The starting design is a 92-residue minibinder that lays its beta strands against surface loops of amidase effector protein 4, a type VI secretion system effector from Flavobacteriaceae. No binding was measured here: every structure and outcome is a computed prediction.

Target sequence: MVKFIAIWNNHPGFANLCNFANQCAIRMGATFLKSNINMNTFKGVICWTPEHKKCNHVLRAQELADWMLTQPNKFGNASVKRETTHKDYRNKKGLVFFKDGWGAMDHIDIWNGSEMKAGSKDYFSKAKEVWFWELP

Starting binder: MKLNVPYASVYKKGNTVYISAADVPRFKMSKENLKELVELFEKGEATIYYQDKNGEKVIVKIKSKKELIDIIKEIEKDPKIAYIEIEIKLKN

The two are predicted to dock like this:
Amino acid sequence: MVKFIAIWNNHPGFANLCNFANQCAIRMGATFLKSNINMNTFKGVICWTPEHKKCNHVLRAQELADWMLTQPNKFGNASVKRETTHKDYRNKKGLVFFKDGWGAMDHIDIWNGSEMKAGSKDYFSKAKEVWFWELP
Amino acid sequence: MKLNVPYASVYKKGNTVYISAADVPRFKMSKENLKELVELFEKGEATIYYQDKNGEKVIVKIKSKKELIDIIKEIEKDPKIAYIEIEIKLKN
Repeated sequence: MVKFIAIWNNHPGFANLCNFANQCAIRMGATFLKSNINMNTFKGVICWTPEHKKCNHVLRAQELADWMLTQPNKFGNASVKRETTHKDYRNKKGLVFFKDGWGAMDHIDIWNGSEMKAGSKDYFSKAKEVWFWELP
Repeated sequence: MKLNVPYASVYKKGNTVYISAADVPRFKMSKENLKELVELFEKGEATIYYQDKNGEKVIVKIKSKKELIDIIKEIEKDPKIAYIEIEIKLKN
């Protein structure tokens, strides 16, 4: 089972790892690879074009979150909440996916109980759904 | 360069302009964006890479401005397309 501190330390924060407008999935996929999490069953979109060859970045947050749901041996089971705020997650640590917020509000990140590694805690109240994997 | 496409990254490396998007349902080229893209195509060579949600990858070397516009409009209306990259190699 994945340990919280390992992924927190391996997540690159706000670094831009590739030339795409949305960086959150790229950052999380890179975190999982650096953490030696086996992703052989992931079937979503990964960089393949000549400009992005050898990147192997995961590009879409929804696909990564869907894959995480299929991996309870790694992440446990997700909770799904609607109409929530960051206060409901105070002092919980884990992986979070924000589905269907206003604008481009699909976002995937790491939550330490009080802040995200590379995002706004306001996303908890703006998202249509919050998927949360609590990690030891 | 004035090409600005919402929900896409527009950038240049050397003589090559790239438009890359991994959220294609939100990818929409305005009339102004298409005009600028055609102007770039006329000064160089264009290749479009795209991939659907089933993983099928397509590479098209663009032979005309009509083909460029038609492929982009087809991609914009196809909910199965998950990824697009437009590559324009300029001749200067």

The binder's Tyr49, Gln51 and Tyr83 gather around the target's Trp48, while its Ser20 and Ala22 rest against the target's Phe20. Nearby, binder residues Tyr11, Lys13, Tyr18 and Glu85 make polar contacts among the target's Thr49, Glu51 and His52. Each trial applies one or more swaps to the binder and compares the result with the template, the best design so far.

Trial 1, Tyr7→His, is predicted to be harmless, with no real gain either. This binder loop position only grazes the target's Ala21 with either ring, so there is probably little to disturb. The template keeps tyrosine.

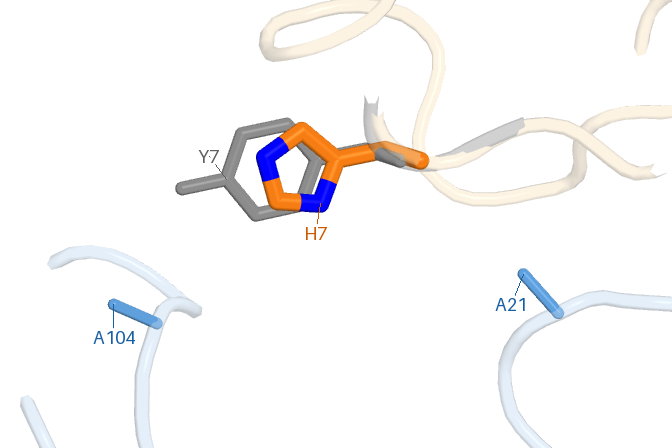
Tyr7→His near the target's Ala21 and Ala104, with the old side chain gray, the new one orange and target residues blue. Each close-up shows one of several predicted models, with close polar atoms joined by dashes; the description keeps to bonds found in a majority of the models.

Trial 2 combines Tyr18→Phe, Lys57→Pro and Glu85→Ser, and predicted affinity falls sharply. In the template, Tyr18 hydrogen-bonds to the target's Glu51, Lys57 leans on its Trp48, and Glu85 hydrogen-bonds to its Thr49 and His52. Phenylalanine lacks the hydroxyl, proline constrains the backbone and serine has little reach. The variant cannot be placed reliably, and no single swap can be blamed.

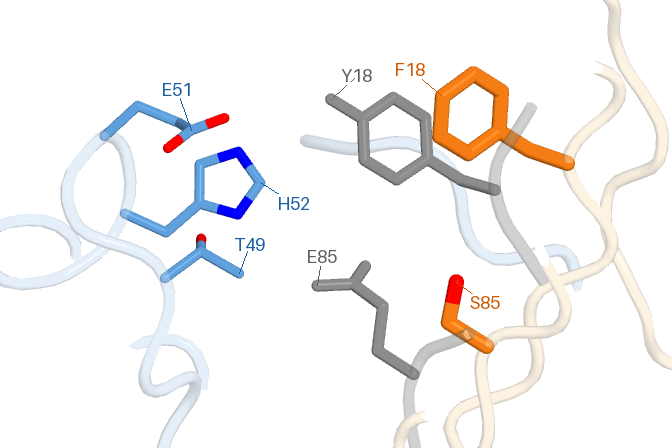
Glu85→Ser and Tyr18→Phe with the target's Thr49, Glu51 and His52.

In trial 3, Ile81→Gly brings a predicted gain. Isoleucine, on the binder's fifth strand, made no consistent contact, whereas the glycine backbone hydrogen-bonds to the target's Arg60. Removing the side chain may let the strand settle closer. Elsewhere, the binder's Asp23, Pro25 and Lys80 pick up the target's Asn22, Met105 and Asp100, respectively, and its Lys53 no longer crowds the like-charged Arg60. The binder's Ser9 and Ala82 lose contacts, but this design becomes the template.

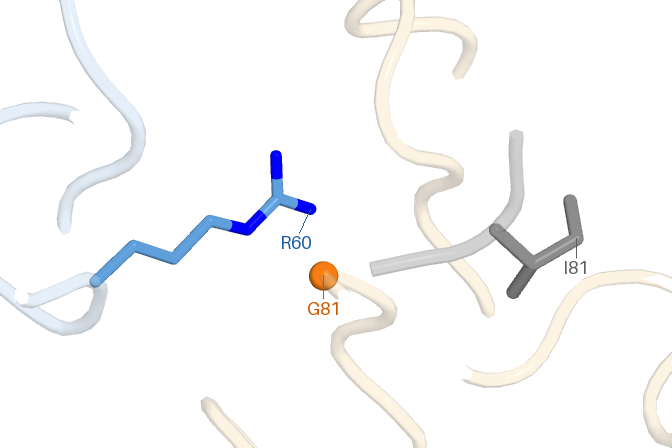
Ile81→Gly beside the target's Arg60, with the old binder laid onto the new pose.

Trial 4 makes Asp23→Glu, Pro25→Phe and Lys57→Asn together, at a large predicted loss. Asp23 had nestled against the target's Leu59 and Arg60 and hydrogen-bonded to its Asn22 and Ala61, while Pro25 covered its Ala104 and Met105. Larger residues may not fit this binder loop, but Lys57 changes too, and without a trustworthy pose the causes cannot be separated.

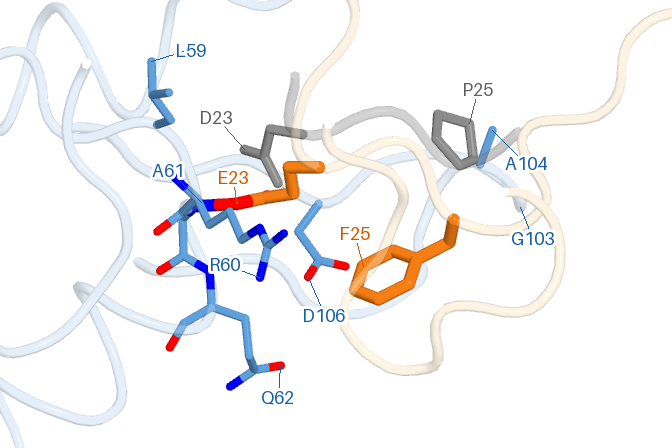
Asp23→Glu and Pro25→Phe with the target's Leu59, Arg60, Ala61, Ala104 and Asp106.

Lys57→Leu, on its own in trial 5, is predicted to be very harmful. The lysine lies against the target's Trp48, and with leucine no dependable complex emerges. An amine can interact favorably with an aromatic ring, which may matter here, though this one contact hardly explains so large a drop.

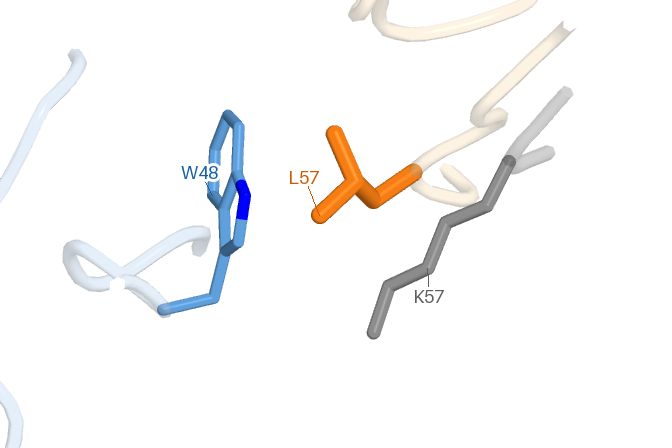
Lys57→Leu next to the target's Trp48.

With Ala22→Val in trial 6, predicted affinity falls. Both side chains, on the binder's second strand, touch the target's Phe20 and Leu59, so the extra carbons reach nothing new. Meanwhile the binder's Tyr83 loses touch with the target's Cys47. The branched valine may be too bulky for the space.

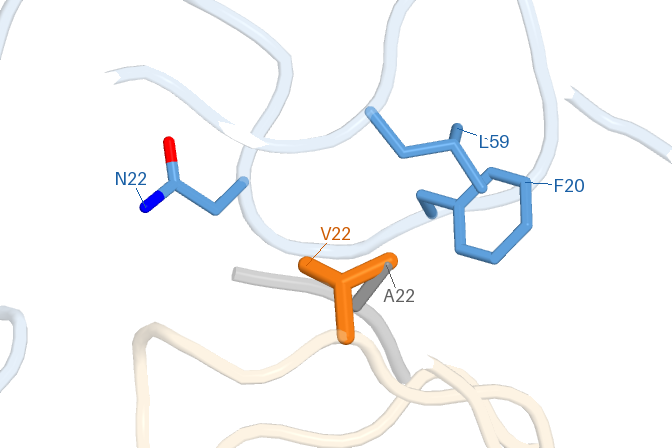
Ala22→Val with the target's Phe20, Asn22 and Leu59.

Trial 7 tries Tyr83→Gln, which is inferior by the score. The tyrosine, on the fifth strand, contacts the target's Phe20, Cys47, Trp48, Thr49 and Leu59 and hydrogen-bonds to Thr49. Glutamine retains Leu59 and hydrogen-bonds to Trp48, while the binder's Gln51 loses its own bond to that tryptophan. A polar amide seems a poor cover for this largely hydrophobic patch.

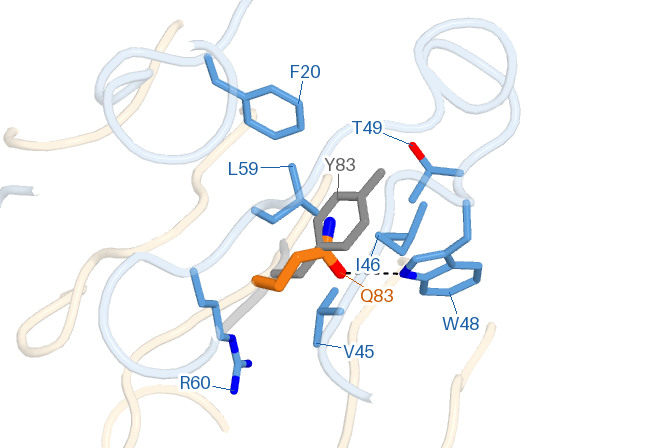
Tyr83→Gln among the target's Phe20, Trp48, Thr49 and Leu59.

Ala22→Phe in trial 8 gives a large predicted loss. Where alanine tucked against the target's Phe20 and Leu59, the aromatic ring leaves the binder without a convincing placement. Taken with valine, this suggests a tight space that penalizes added bulk.

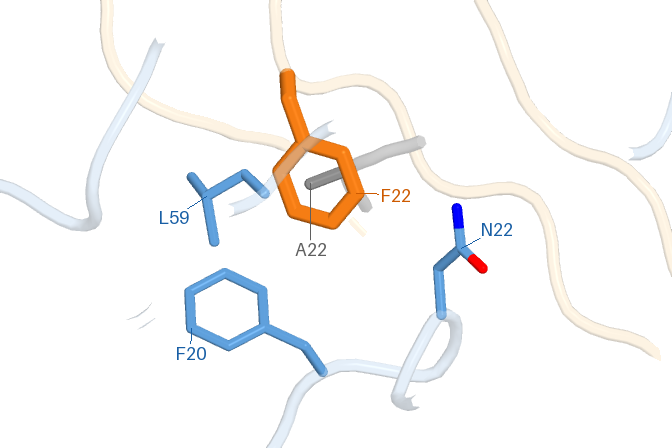
Ala22→Phe with the target's Phe20, Asn22 and Leu59.

In trial 9, Tyr83→Asn is far inferior by the score. Of the tyrosine's partners on the target, only Leu59 remains. The binder's Gln51 leaves the target's Trp48 for Arg60, and its Lys80 loses the salt bridge to the target's Asp100, although its Ser9 regains a hydrogen bond. Asparagine is as polar as glutamine but shorter, so it probably covers the patch even less well.

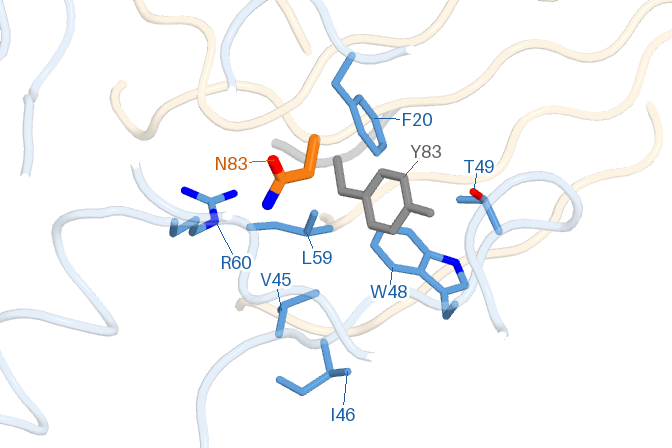
Tyr83→Asn among the target's Phe20, Trp48, Thr49 and Leu59.

Trial 10 joins Ser20→Glu, Asp52→Leu and Val58→Lys, and predicted affinity rises. Like serine, Glu20 touches the target's Phe20, but it also reaches and hydrogen-bonds to the target's His52, which the binder's Tyr11 and Glu85 stop bonding to. Binder position 52 keeps its backbone bond to the target's Arg60, and position 58 still only brushes the target's Trp48. The binder's Lys80 adds a salt bridge to the target's Asp106. Glu20 shows the most visible change, but the credit belongs to the set, and all three swaps enter the template.

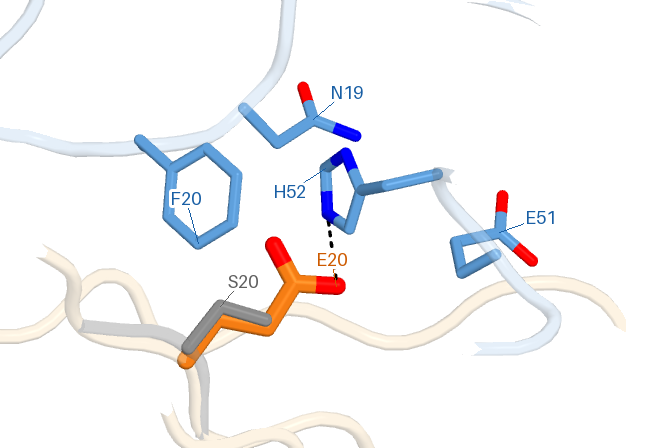
Ser20→Glu with the target's Asn19, Phe20, Glu51 and His52.

Glu85→Gln, in trial 11, is predicted to be harmful. Both side chains extend from the fifth strand to touch the target's Thr49 and Glu51 and hydrogen-bond to Thr49. Only glutamate also bonds to the Glu51 backbone, suggesting that a carboxylate accepts hydrogen bonds here better than an amide does.

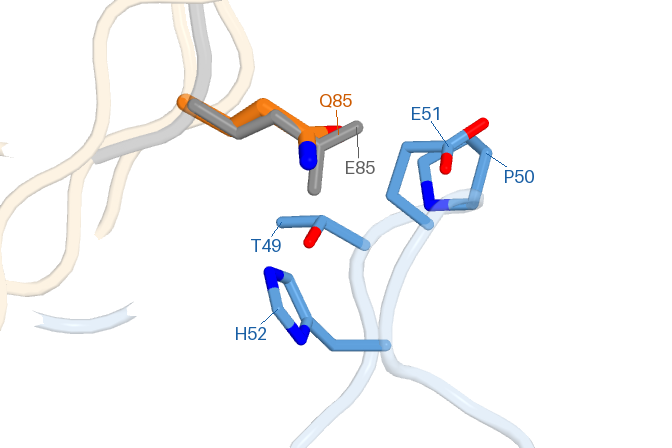
Glu85→Gln beside the target's Thr49, Pro50, Glu51 and His52.

Trial 12 tests Glu85→Val, and predicted affinity falls steeply. Valine still touches the target's Thr49, but its side chain cannot hydrogen-bond and no longer reaches Glu51. The binder's Lys80 and Tyr83 each lose some contact too. Hydrophobic contact alone appears unable to replace the glutamate's polar grip.

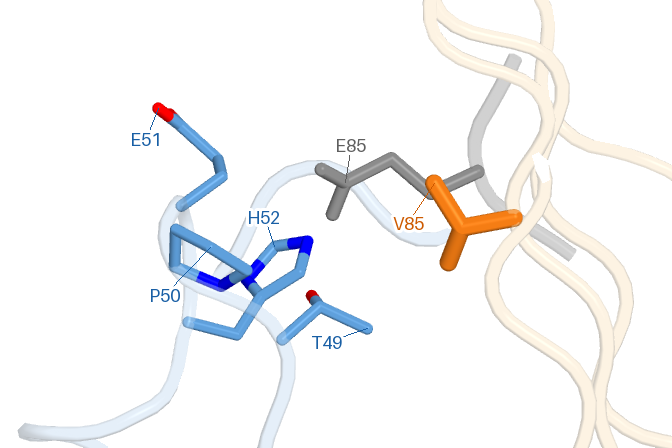
Glu85→Val beside the target's Thr49, Pro50, Glu51 and His52.

For trial 13 the swap is Tyr83→Lys, a heavy predicted loss. In this template the tyrosine spans the target's Phe20, Val45, Cys47, Trp48, Thr49 and Leu59, and with lysine the binding pose becomes uncertain. Burying a charge among mostly nonpolar groups is costly, which would fit the results for the two amides.

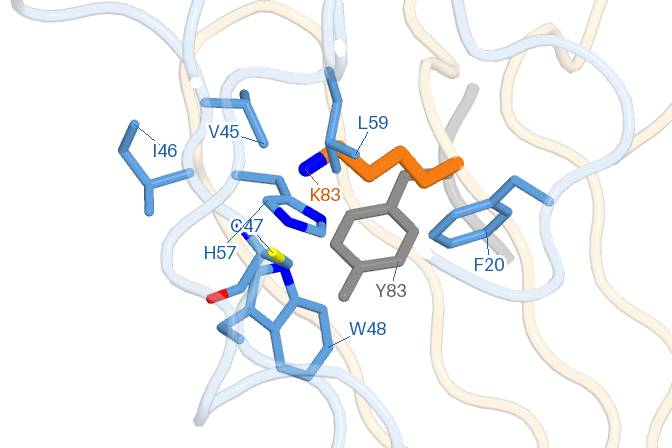
Tyr83→Lys near the target's Phe20, Val45, Trp48 and Leu59, with the variant laid onto the earlier design's pose.

Trial 14, Lys80→Asn, is inferior by the score. From a binder loop, lysine forms salt bridges with the target's Asp100 and Asp106 and hydrogen-bonds to the backbone of its Ala104. Asparagine holds no lasting contact, presumably because it lacks both the length and the charge that this acidic patch suits.

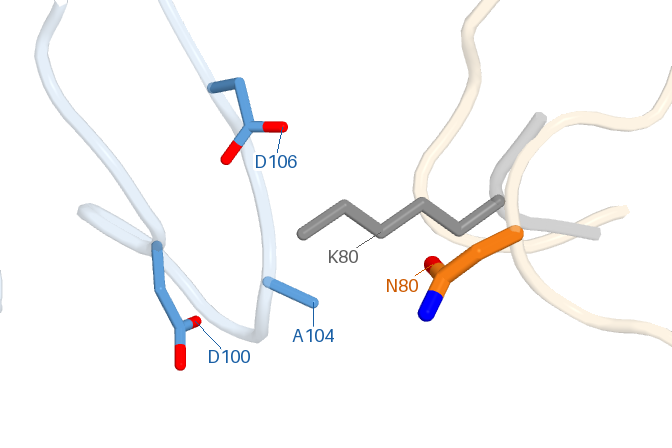
Lys80→Asn with the target's Asp100, Ala104 and Asp106.

Tyr49→Ser is predicted to be very harmful in trial 15. The tyrosine, on the binder's third strand, lies across the target's Trp48, Thr49 and Pro50, and the serine variant has no well-defined pose. Tryptophan and proline both pair well with aromatic rings, and serine is probably too small to stand in.

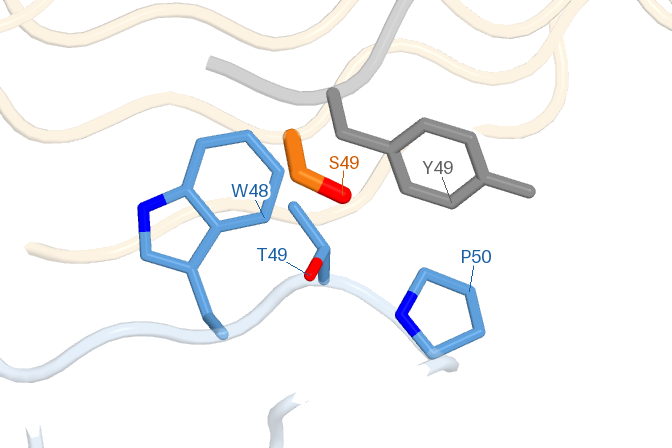
Tyr49→Ser with the target's Trp48, Thr49 and Pro50.

Trial 16 brings together Tyr50→Asp, Ile59→Tyr and Glu85→Asp, and predicted affinity falls a long way. The binder's Tyr50 had only skimmed the target's Trp48, while its Ile59 pressed against that ring. Aspartate at 85 keeps the charge but may fall short of the target's Thr49 and Glu51. No reliable complex is available to show which swap matters.

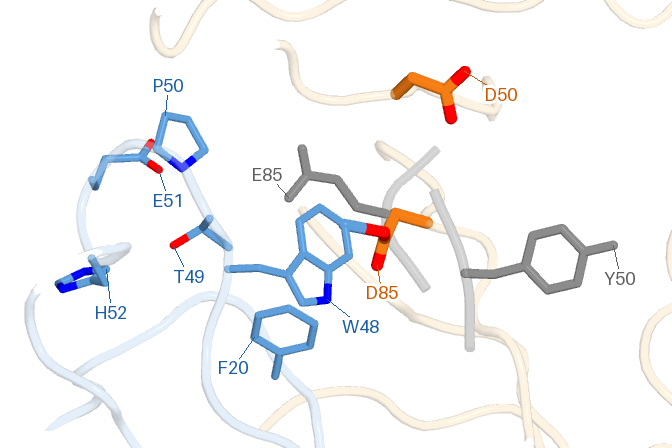
Glu85→Asp and Tyr50→Asp with the target's Trp48, Thr49, Glu51 and His52.

In trial 17, Glu20→Leu, Gln51→Arg and Glu85→Leu amount to a large predicted loss. The original side chains hydrogen-bonded to the target's His52, Trp48 and Thr49, respectively. Leucines cannot supply such bonds, and arginine changes both size and charge. The binder cannot be positioned with confidence, and the blame cannot be divided.

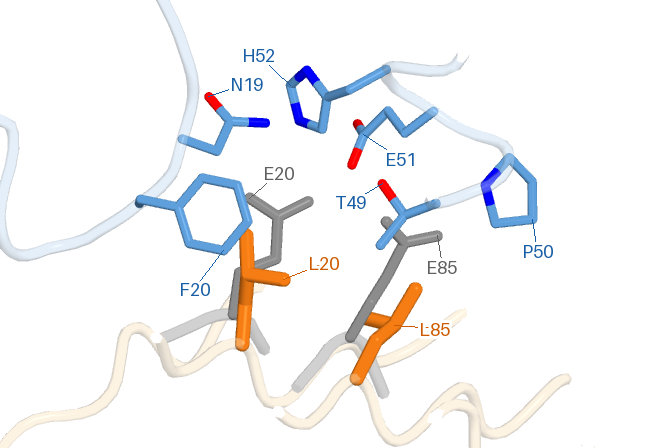
Glu20→Leu and Glu85→Leu with the target's Phe20, Thr49, Glu51 and His52.

Trial 18 makes Tyr83→Ile, which is predicted to be helpful. Isoleucine gives up the tyrosine's hydrogen bonds and broad reach, sitting against just the target's Leu59 and Arg60. The binder's Ala22 also loses the target's Leu59, and its Ile59 loses the target's Trp48, so the contacts alone do not explain the gain. Since glutamine, asparagine and lysine all fared poorly, hydrophobic character may matter more here than the ring, and isoleucine's branched shape also suits a beta strand. The swap is carried forward.

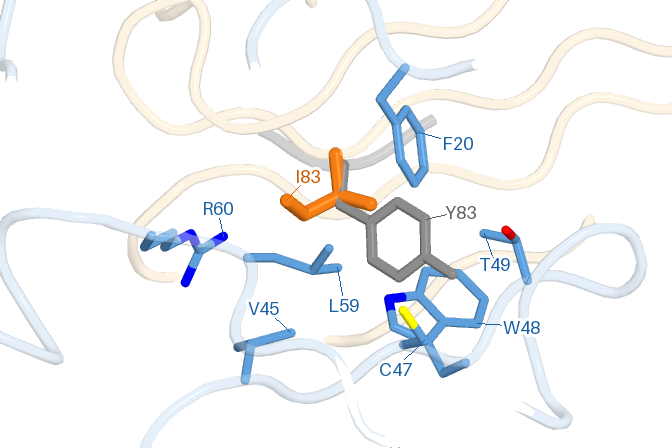
Tyr83→Ile among the target's Phe20, Trp48, Leu59 and Arg60.

This is the best design of the run, carrying Ser20→Glu, Asp52→Leu, Val58→Lys, Ile81→Gly and Tyr83→Ile. It is far superior to the start by the score, and its interface is predicted with confidence.

Final binder: MKLNVPYASVYKKGNTVYIEAADVPRFKMSKENLKELVELFEKGEATIYYQLKNGEKKIVKIKSKKELIDIIKEIEKDPKGAIIEIEIKLKN

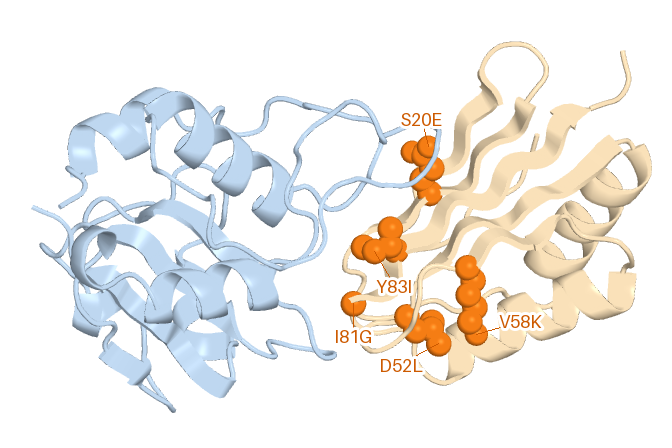
The final complex, with the target pale blue, the binder pale orange and the side chains that differ from the start as orange spheres.

The predictions favor a binder that covers the target's hydrophobic loop residues with well-sized side chains. That means tyrosine at binder position 49 over the target's Trp48 and Pro50, lysine at 57 beside the same tryptophan, a small alanine at 22 against the target's Phe20, and a hydrophobic residue at 83, preferably isoleucine, on the target's Leu59. Glycine is favored at 81, where the backbone meets the target's Arg60.

Around these, the predictions favor long, charged side chains: glutamate at binder position 85 for the target's Thr49 and Glu51 backbone, and lysine at 80 for its Asp100 and Asp106. Glutamate at 20, reaching the target's His52, also looks suitable, though it was introduced only alongside other swaps. The changes to avoid are added bulk at 22, polar or charged replacements at 83, a small residue at 49, leucine at 57, and loss of the charge at 80 or 85.